Mutations in a minibinder against a bacterial cupin

The target is a bacterial cupin type-2 domain-containing protein.

Target sequence: MPNRIDRDLEVELHDVFHVQQVTRDTPIEEAVGADLVTMESGQSSQTHRHNFSETVLFFLGGEATVFINDAPHAVSAGDRILIHKAEYHSVATSAVSGCSFLSVQTPPILSKATGFRDLEWREGGSAARD

Starting minibinder: SETAAERIMRSMGFNEEGAKENLREAAEFMLELAEAYLRRMREEAKEEGEDEEEFREKMERFRKGLREFMELIEEFLETIRRLQEQ

Structure prediction before any mutation:
Amino acid sequence: MPNRIDRDLEVELHDVFHVQQVTRDTPIEEAVGADLVTMESGQSSQTHRHNFSETVLFFLGGEATVFINDAPHAVSAGDRILIHKAEYHSVATSAVSGCSFLSVQTPPILSKATGFRDLEWREGGSAARD
Amino acid sequence: SETAAERIMRSMGFNEEGAKENLREAAEFMLELAEAYLRRMREEAKEEGEDEEEFREKMERFRKGLREFMELIEEFLETIRRLQEQ
């Protein structure tokens, strides 16, 4: 079986993110983690960080605010935003628009080889509320 | 039945020009990451004295996976183009 890419990727709900893991179970999964993510309108993700991974969000549709260390960054389709290692971040949508983006992380936050998941929540924090 | 993600994408997702540009940029970015990863793997293999044939096989599998991923991205872009022709 040289090529197994499941084009009908299951949508998983993580916090408020509807996630499809595009690179999972592909030969490149250890080099690049890429997820297609959508959010409904009027939502705010929990604040979290990745301590070993750089993240770039490539916005595909709608509008959002990305908070990085509590600083707001307005984004919409066509925008890209870099989130450095260890930066706390969250994503919020207004009541009138959801959003969608491709999240590219290097290294991937989940290592199948070690089982390690590079994900750290900030307790009690939602940047969108402030 | 329709998933929440499908409903969300249907209700908002019409900046196809921005989406196409960002998919192209993401593909280029992922290529750069893959090349950096390959260089690091080669350096680590040399330091550990890894068998050259075994390393070559790892490299071949990785490059094949990268080609398959790029084909997937191209199919996605073609799907967007076909929707625009309607």

All structures and changes in binding described here come from a computational model judging predicted interfaces, and none is measured.

Mutant 1. The binder's second helix receives valine in place of Leu23 and isoleucine in place of Ala26, and its third helix glutamine in place of Leu66. The original residues rest on the target's Leu60, rest on its Phe58 and graze its Ile28, respectively. If these mutations are introduced, the predicted verdict for binding is severe impairment. No reliable pose emerges to show which is responsible, and the starting sequence remains the working design.

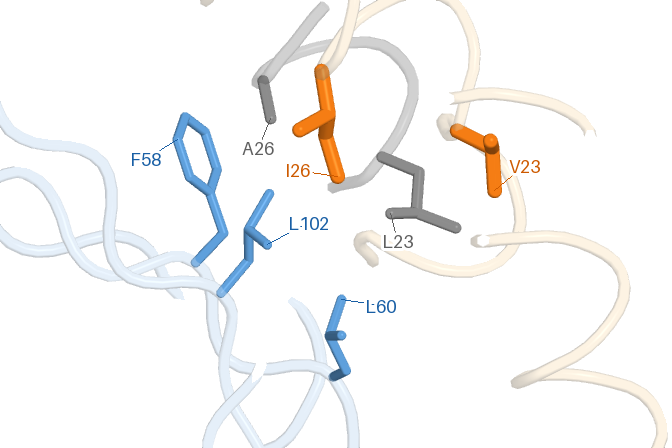
Ile26 and Val23 near the target's Phe58, Leu60 and Leu102, with old side chains gray, new ones orange and target residues blue. The close-ups each come from a single predicted structure, whose polar contacts are dashed; the description keeps to bonds found in a majority of the models.

Mutant 2. Phenylalanine stands in place of the binder's Met30, which lies in the second helix against the target's Val32, Ala34 and Val104. In summary, predicted binding moves sharply downward. The model cannot place the binder with confidence. A rigid aromatic ring probably fits poorly among small aliphatic groups that a flexible methionine can follow.

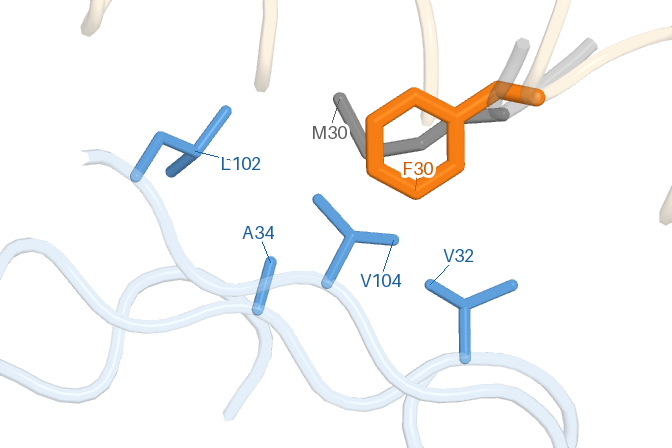
Phenylalanine at position 30, with the target's Val32, Ala34, Leu102 and Val104.

Mutant 3. Aspartate goes in place of Asn22, a second-helix residue that touches the target's Phe58 and Gly78 and hydrogen-bonds to the backbone of Phe59 and Asp79. The resulting complex is predicted to bind far less tightly than the working design. Its pose is uncertain, but aspartate lacks the amide's hydrogen-bond donor and would bring negative charge against the target's backbone, either of which could explain the loss.

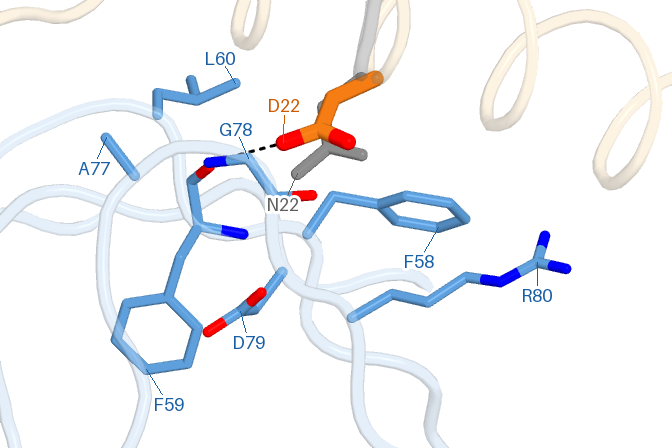
Aspartate at position 22, with the target's Phe58 to Leu60 and Ala77 to Arg80.

Mutant 4. Methionine is tried in place of the binder's Ala26, whose methyl group meets the target's Phe58. As modeled, the mutation appears to impair binding. No dependable pose is found. The second helix may lie too close to the target's strands here to admit a long side chain.

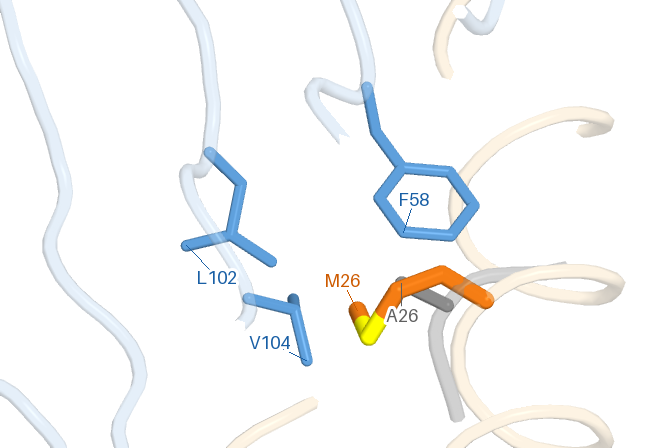
Methionine at position 26, with the target's Phe58, Leu102 and Val104.

Mutant 5. The same contact with the target's Phe58 is given asparagine in place of Ala26. For this pairing with the target, the prediction is strongly unfavorable. The pose is again unresolved. Asparagine probably adds to the crowding the cost of burying a polar amide against a hydrophobic surface.

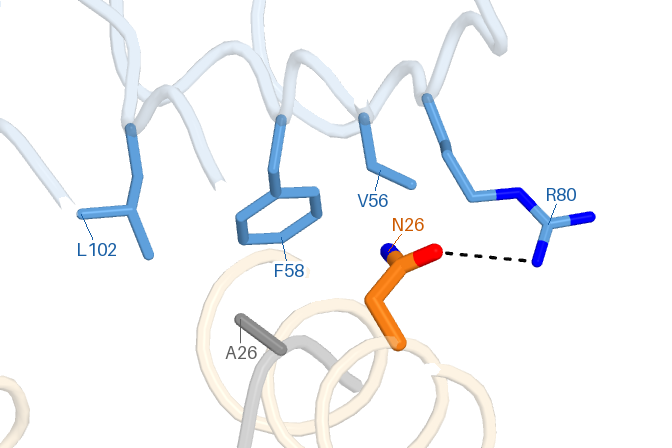
Asparagine at position 26, with the target's Val56, Phe58, Arg80 and Leu102.

Mutant 6. Leucine in place of Ala26 sets a branched hydrophobic group where the methyl meets the target's Phe58. If it is introduced, the expected verdict is a large impairment of binding. There is no trustworthy pose. Since every larger residue tried here fares worse, polar or not, size is the likely constraint, and the working design keeps alanine.

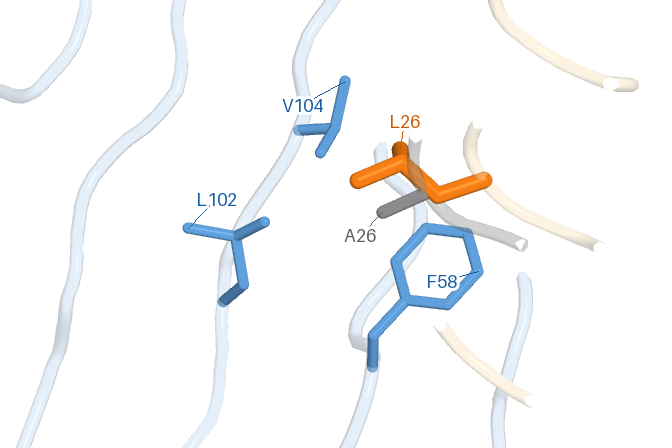
Leucine at position 26, with the target's Phe58, Leu102 and Val104.

Mutant 7. The third helix takes methionine in place of Ile73, which has no lasting contact with the target. The direction of predicted binding is upward. Met73 reaches the target's Leu36, probably because its longer, unbranched chain spans a gap that isoleucine cannot. The binder's Asn22 and Phe62 also gain the target's Arg80 and Pro27, respectively, while Met12 loses the target's Gly98. This mutant becomes the working design.

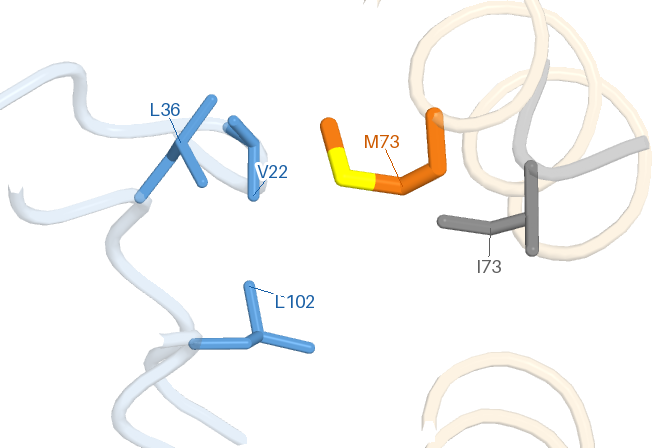
Methionine at position 73, with the target's Val22, Leu36 and Leu102 and the old binder superposed on the new pose.

Mutant 8. The binder receives isoleucine in place of Phe14, tyrosine in place of Phe29 and leucine in place of Phe62. Phe14, in a loop, brushes the target's Leu60; Phe29 covers Val56, Phe58 and Val104; Phe62 leans on Pro27 and Ile28. The complex is predicted to bind about as tightly as the working design. Tyr29 retains the same partners, suggesting that either ring serves, while Leu62 holds only Ile28 and Ile14 makes no steady contact. The mutations are not kept.

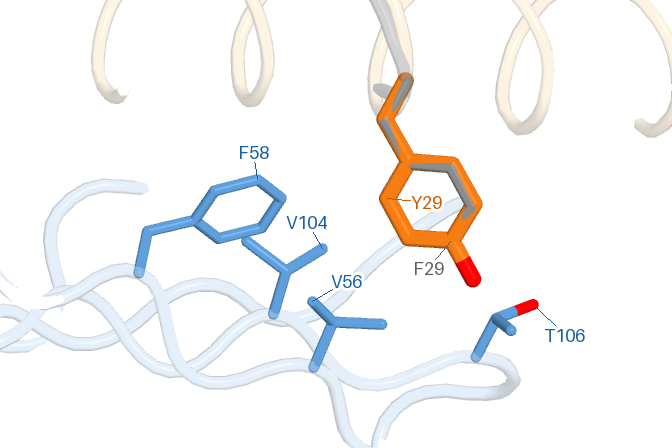
Tyrosine at position 29, with the target's Val56, Phe58, Val104 and Thr106.

Mutant 9. Leucine goes in place of Ile8, which sits in the first helix against the target's Thr38, Met39 and Glu40. In the model, this appears to impair binding greatly. Leu8 keeps only a faint contact with Thr38. The two residues are isomers, so shape is the likely cause: branching next to the backbone seems to suit this stretch of target.

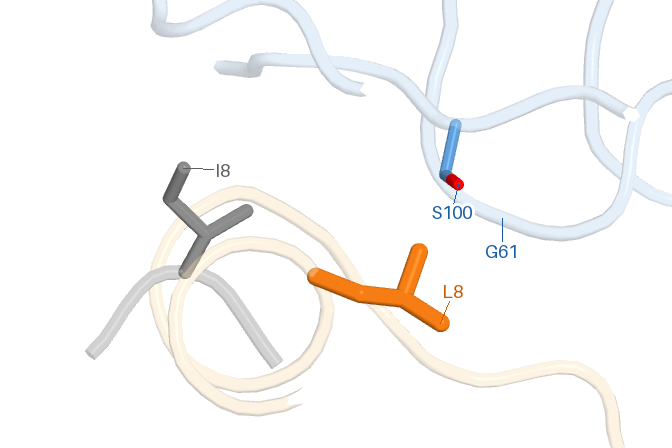
Leucine at position 8, with the target's Gly61 and Ser100 and the old binder superposed on the new pose.

Mutant 10. This mutant has lysine in place of Phe29, phenylalanine in place of Tyr37 and tyrosine in place of Glu71. Phe29 covers the target's Val56, Phe58 and Val104, Tyr37 touches Ala31 and hydrogen-bonds to Glu30, and the binder's Glu71 has no steady partner. The computed effect on binding is highly unfavorable. Lys29 leaves the hydrophobic patch, Phe37 retains only Ala31, and Tyr71 skims the target's Asn3. Trading a well-packed ring for a charge at 29 is the likeliest cause, though it is not isolated.

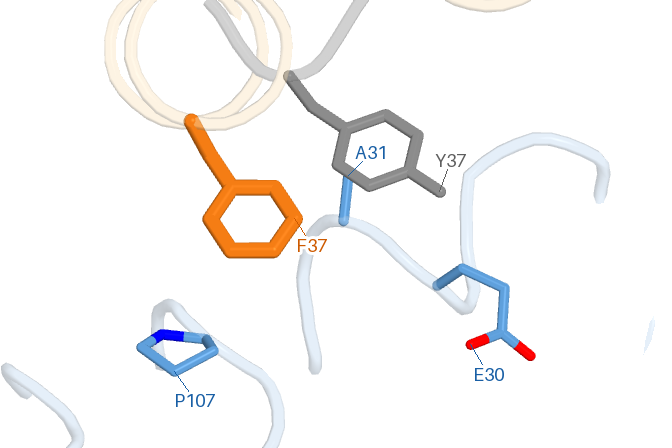
Phenylalanine at position 37, with the target's Glu30, Ala31 and Pro107.

Mutant 11. The binder's loop takes methionine in place of Phe14, which lightly touches the target's Leu60. If this mutation is made, the predicted verdict is impairment. Met14 has no steady contact, although neighboring Asn15 gains a hydrogen bond to the backbone of the target's Ala77. The contacts do not explain the result, since Ile14 also leaves Leu60 in mutant 8 without a net penalty.

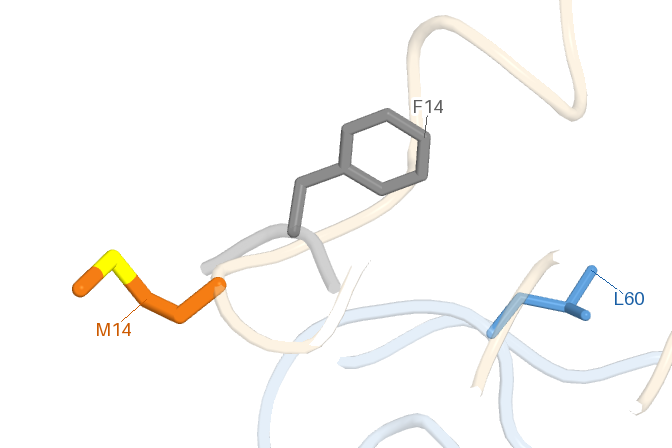
Methionine at position 14, with the target's Leu60.

Mutant 12. Glutamate stands in place of Arg61, a third-helix residue that just reaches the target's Pro27. In summary, predicted binding goes up. Glu61 touches Pro27 just as lightly, and the binder's Phe76 gains the target's Ser100. These contacts give no clear reason, and the charge reversal may act indirectly. Glu61 joins the working design.

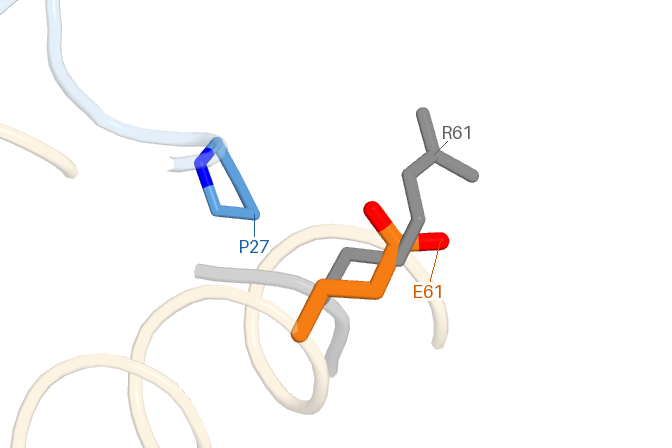
Glutamate at position 61, with the target's Pro27.

Mutant 13. The mutations are leucine in place of Met30 and methionine in place of both Phe62 and Leu66. Met30 meets the target's Val32, Ala34 and Val104, Phe62 its Pro27 and Ile28, and Leu66 grazes Ile28. This complex is expected to bind much less tightly than the working design. Leu30 loses Ala34, both new methionines settle on Ile28, and the binder's Met73 shifts from the target's Leu36 to Val22. The repacked surface apparently fits less well, but no single mutation can be blamed.

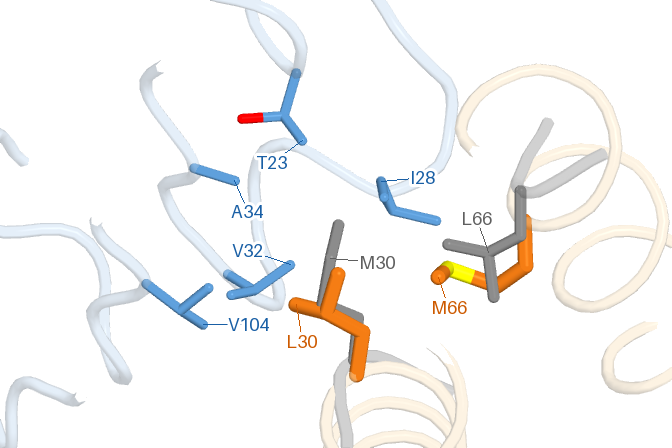
Leu30 and Met66, with the target's Thr23, Ile28, Val32, Ala34 and Val104.

Mutant 14. The third helix carries tyrosine in place of Leu66, alanine in place of Glu71 and arginine in place of Glu75. Leu66 grazes the target's Ile28, Glu71 has no steady contact, and Glu75 brushes the target's Asn3 and Arg7. As modeled, the set appears to weaken binding. Arg75 forms a salt bridge with the target's Asp6, while Tyr66 and Ala71 add nothing. The binder's Asn22 loses a hydrogen bond to the backbone of the target's Gly78, and Phe76 leaves Ser100; these losses may outweigh a peripheral ion pair.

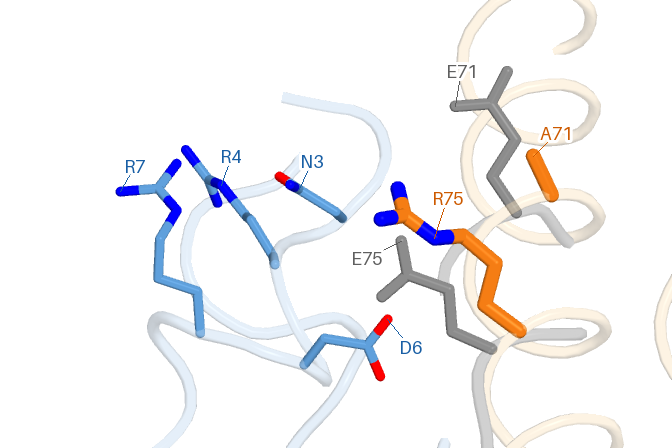
Arg75 and Ala71, with the target's Asn3, Arg4, Asp6 and Arg7.

Mutant 15. The binder receives alanine in place of Gly18, valine in place of Leu23 and alanine in place of Leu66. Leu23 rests on the target's Leu60, while Gly18 and Leu66 only skim Gly78 and Ile28, respectively. The prediction for this combination is favorable. Ala18 still skims Gly78, Val23 lightly touches Leu60 and Leu102, and Ala66 has no steady contact. Elsewhere the binder's Met30, Phe62 and Met73 gain the target's Ile28, Glu30 and Leu102, in that order. Smaller side chains may let the helices settle closer, and alanine may steady the second helix. All three mutations are carried forward, which suggests that Val23 alone was not the trouble in mutant 1.

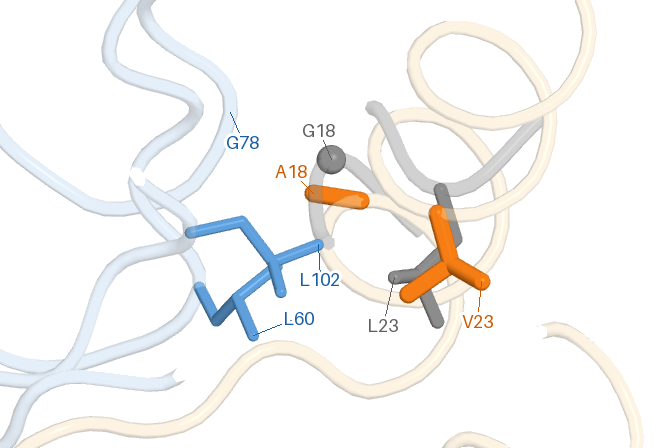
Val23 and Ala18, with the target's Leu60, Gly78 and Leu102.

Mutant 16. Histidine goes in place of Tyr37, which lies against Glu30 and Ala31 in a target helix and hydrogen-bonds to the former. If it is introduced, the predicted verdict is essentially no change. His37 keeps only Ala31, so the hydrogen bond seems to contribute little. The working design retains tyrosine.

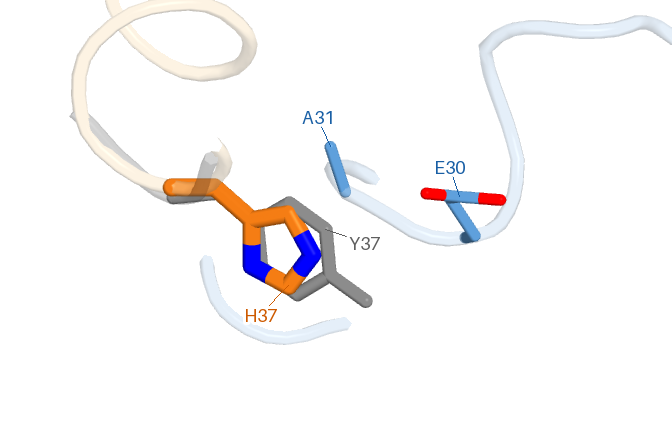
Histidine at position 37, with the target's Glu30 and Ala31.

Mutant 17. Here the binder has valine in place of Met30, tyrosine in place of Phe62 and glutamate in place of Leu72. Met30 touches the target's Ile28, Val32, Ala34 and Val104; Phe62 its Pro27, Ile28 and Glu30; Leu72 its Val22. Predicted binding moves in neither direction to any clear degree. Val30 keeps Val32 and Val104, Tyr62 keeps Ile28, and Glu72 stays on Val22 while forming a salt bridge with the target's Arg7. The binder's Tyr37 and Lys58 lose their bonds to the target's Glu30. Gains and losses may cancel, and the set is not adopted.

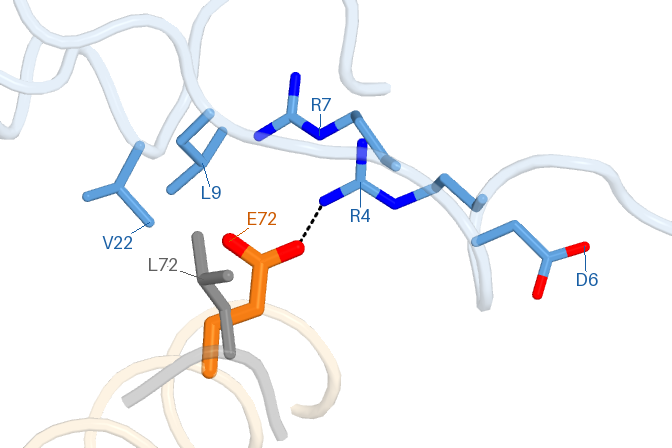
Glutamate at position 72, with the target's Arg4, Asp6, Arg7, Leu9 and Val22.

Mutant 18. The mutations are valine in place of Ile8, proline in place of Gly13 and alanine in place of Leu33. Ile8 lies along the target's Thr38, Met39 and Glu40, Gly13 in the loop makes a backbone hydrogen bond with Gly62, and Leu33 meets Thr106. The complex is predicted to bind more tightly than the working design. Val8 touches Thr38, Glu40 and Gly98, Pro13 and Ala33 preserve the old contacts, and the binder's Ala4 and Ala5 now reach the target's Glu40 and Thr38. Valine keeps isoleucine's branching with less bulk, perhaps drawing the first helix closer, and proline may stiffen the loop. The three share the credit and enter the working design.

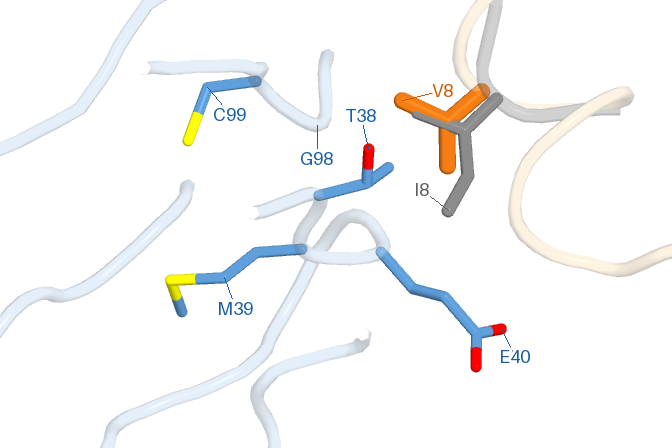
Valine at position 8, with the target's Thr38, Met39, Glu40, Gly98 and Cys99.

Mutant 19. Glutamate is tried alone in place of Leu72, which now touches the target's Leu9 and Val22. In the model, it appears to leave binding about the same. Glu72 gives up those hydrophobic contacts for a salt bridge with the target's Arg7, apparently an even trade, and leucine stays.

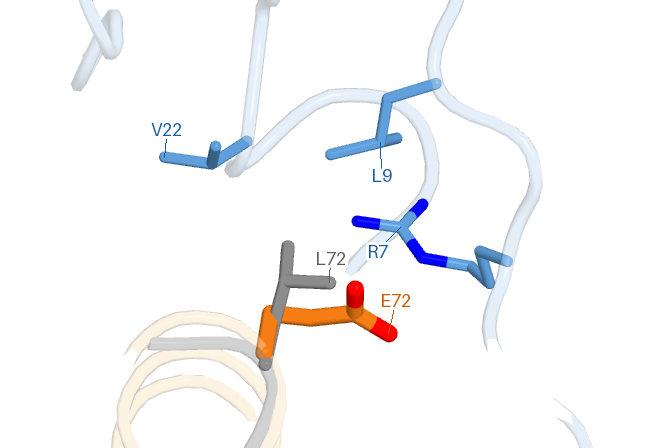
Glutamate at position 72, with the target's Arg7, Leu9 and Val22.

The best design overall is mutant 18, which has a confidently modeled interface and is predicted to bind far better than the start. It carries Val8, Pro13, Ala18, Val23, Ala33, Glu61, Ala66 and Met73.

Final sequence: SETAAERVMRSMPFNEEAAKENVREAAEFMLEAAEAYLRRMREEAKEEGEDEEEFREKMEEFRKGAREFMELMEEFLETIRRLQEQ

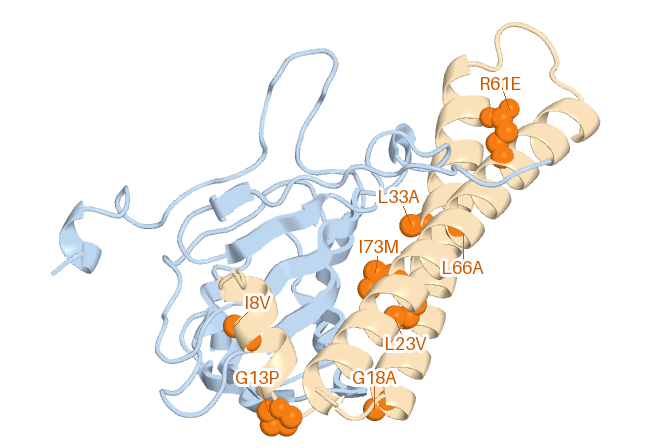
The whole final complex, with the target pale blue, the binder pale orange and side chains that differ from the start as orange spheres.

The predictions favor a binder whose second helix lies close against the target's hydrophobic strands around Phe58. That helix needs the amide of Asn22 for the target's backbone and a residue as small as alanine at 26. An aromatic ring at 29 suits the target's Val56, Phe58 and Val104, and methionine at 30 suits its Ile28, Val32 and Ala34. On the flanks, the predictions favor isoleucine or valine at binder position 8, beside the target's Thr38 and Glu40, and methionine at 73, reaching Leu36 or Leu102. Glutamate at 61 is also preferred, for unclear reasons, while positions 37 and 72 tolerate some change.

The choices to avoid, by the same predictions, are aspartate at 22, added bulk at 26, phenylalanine at 30, leucine at 8, methionine at 14 and probably lysine at 29. New salt bridges to the target's N-terminal segment bring no net predicted gain in the mutants that form them.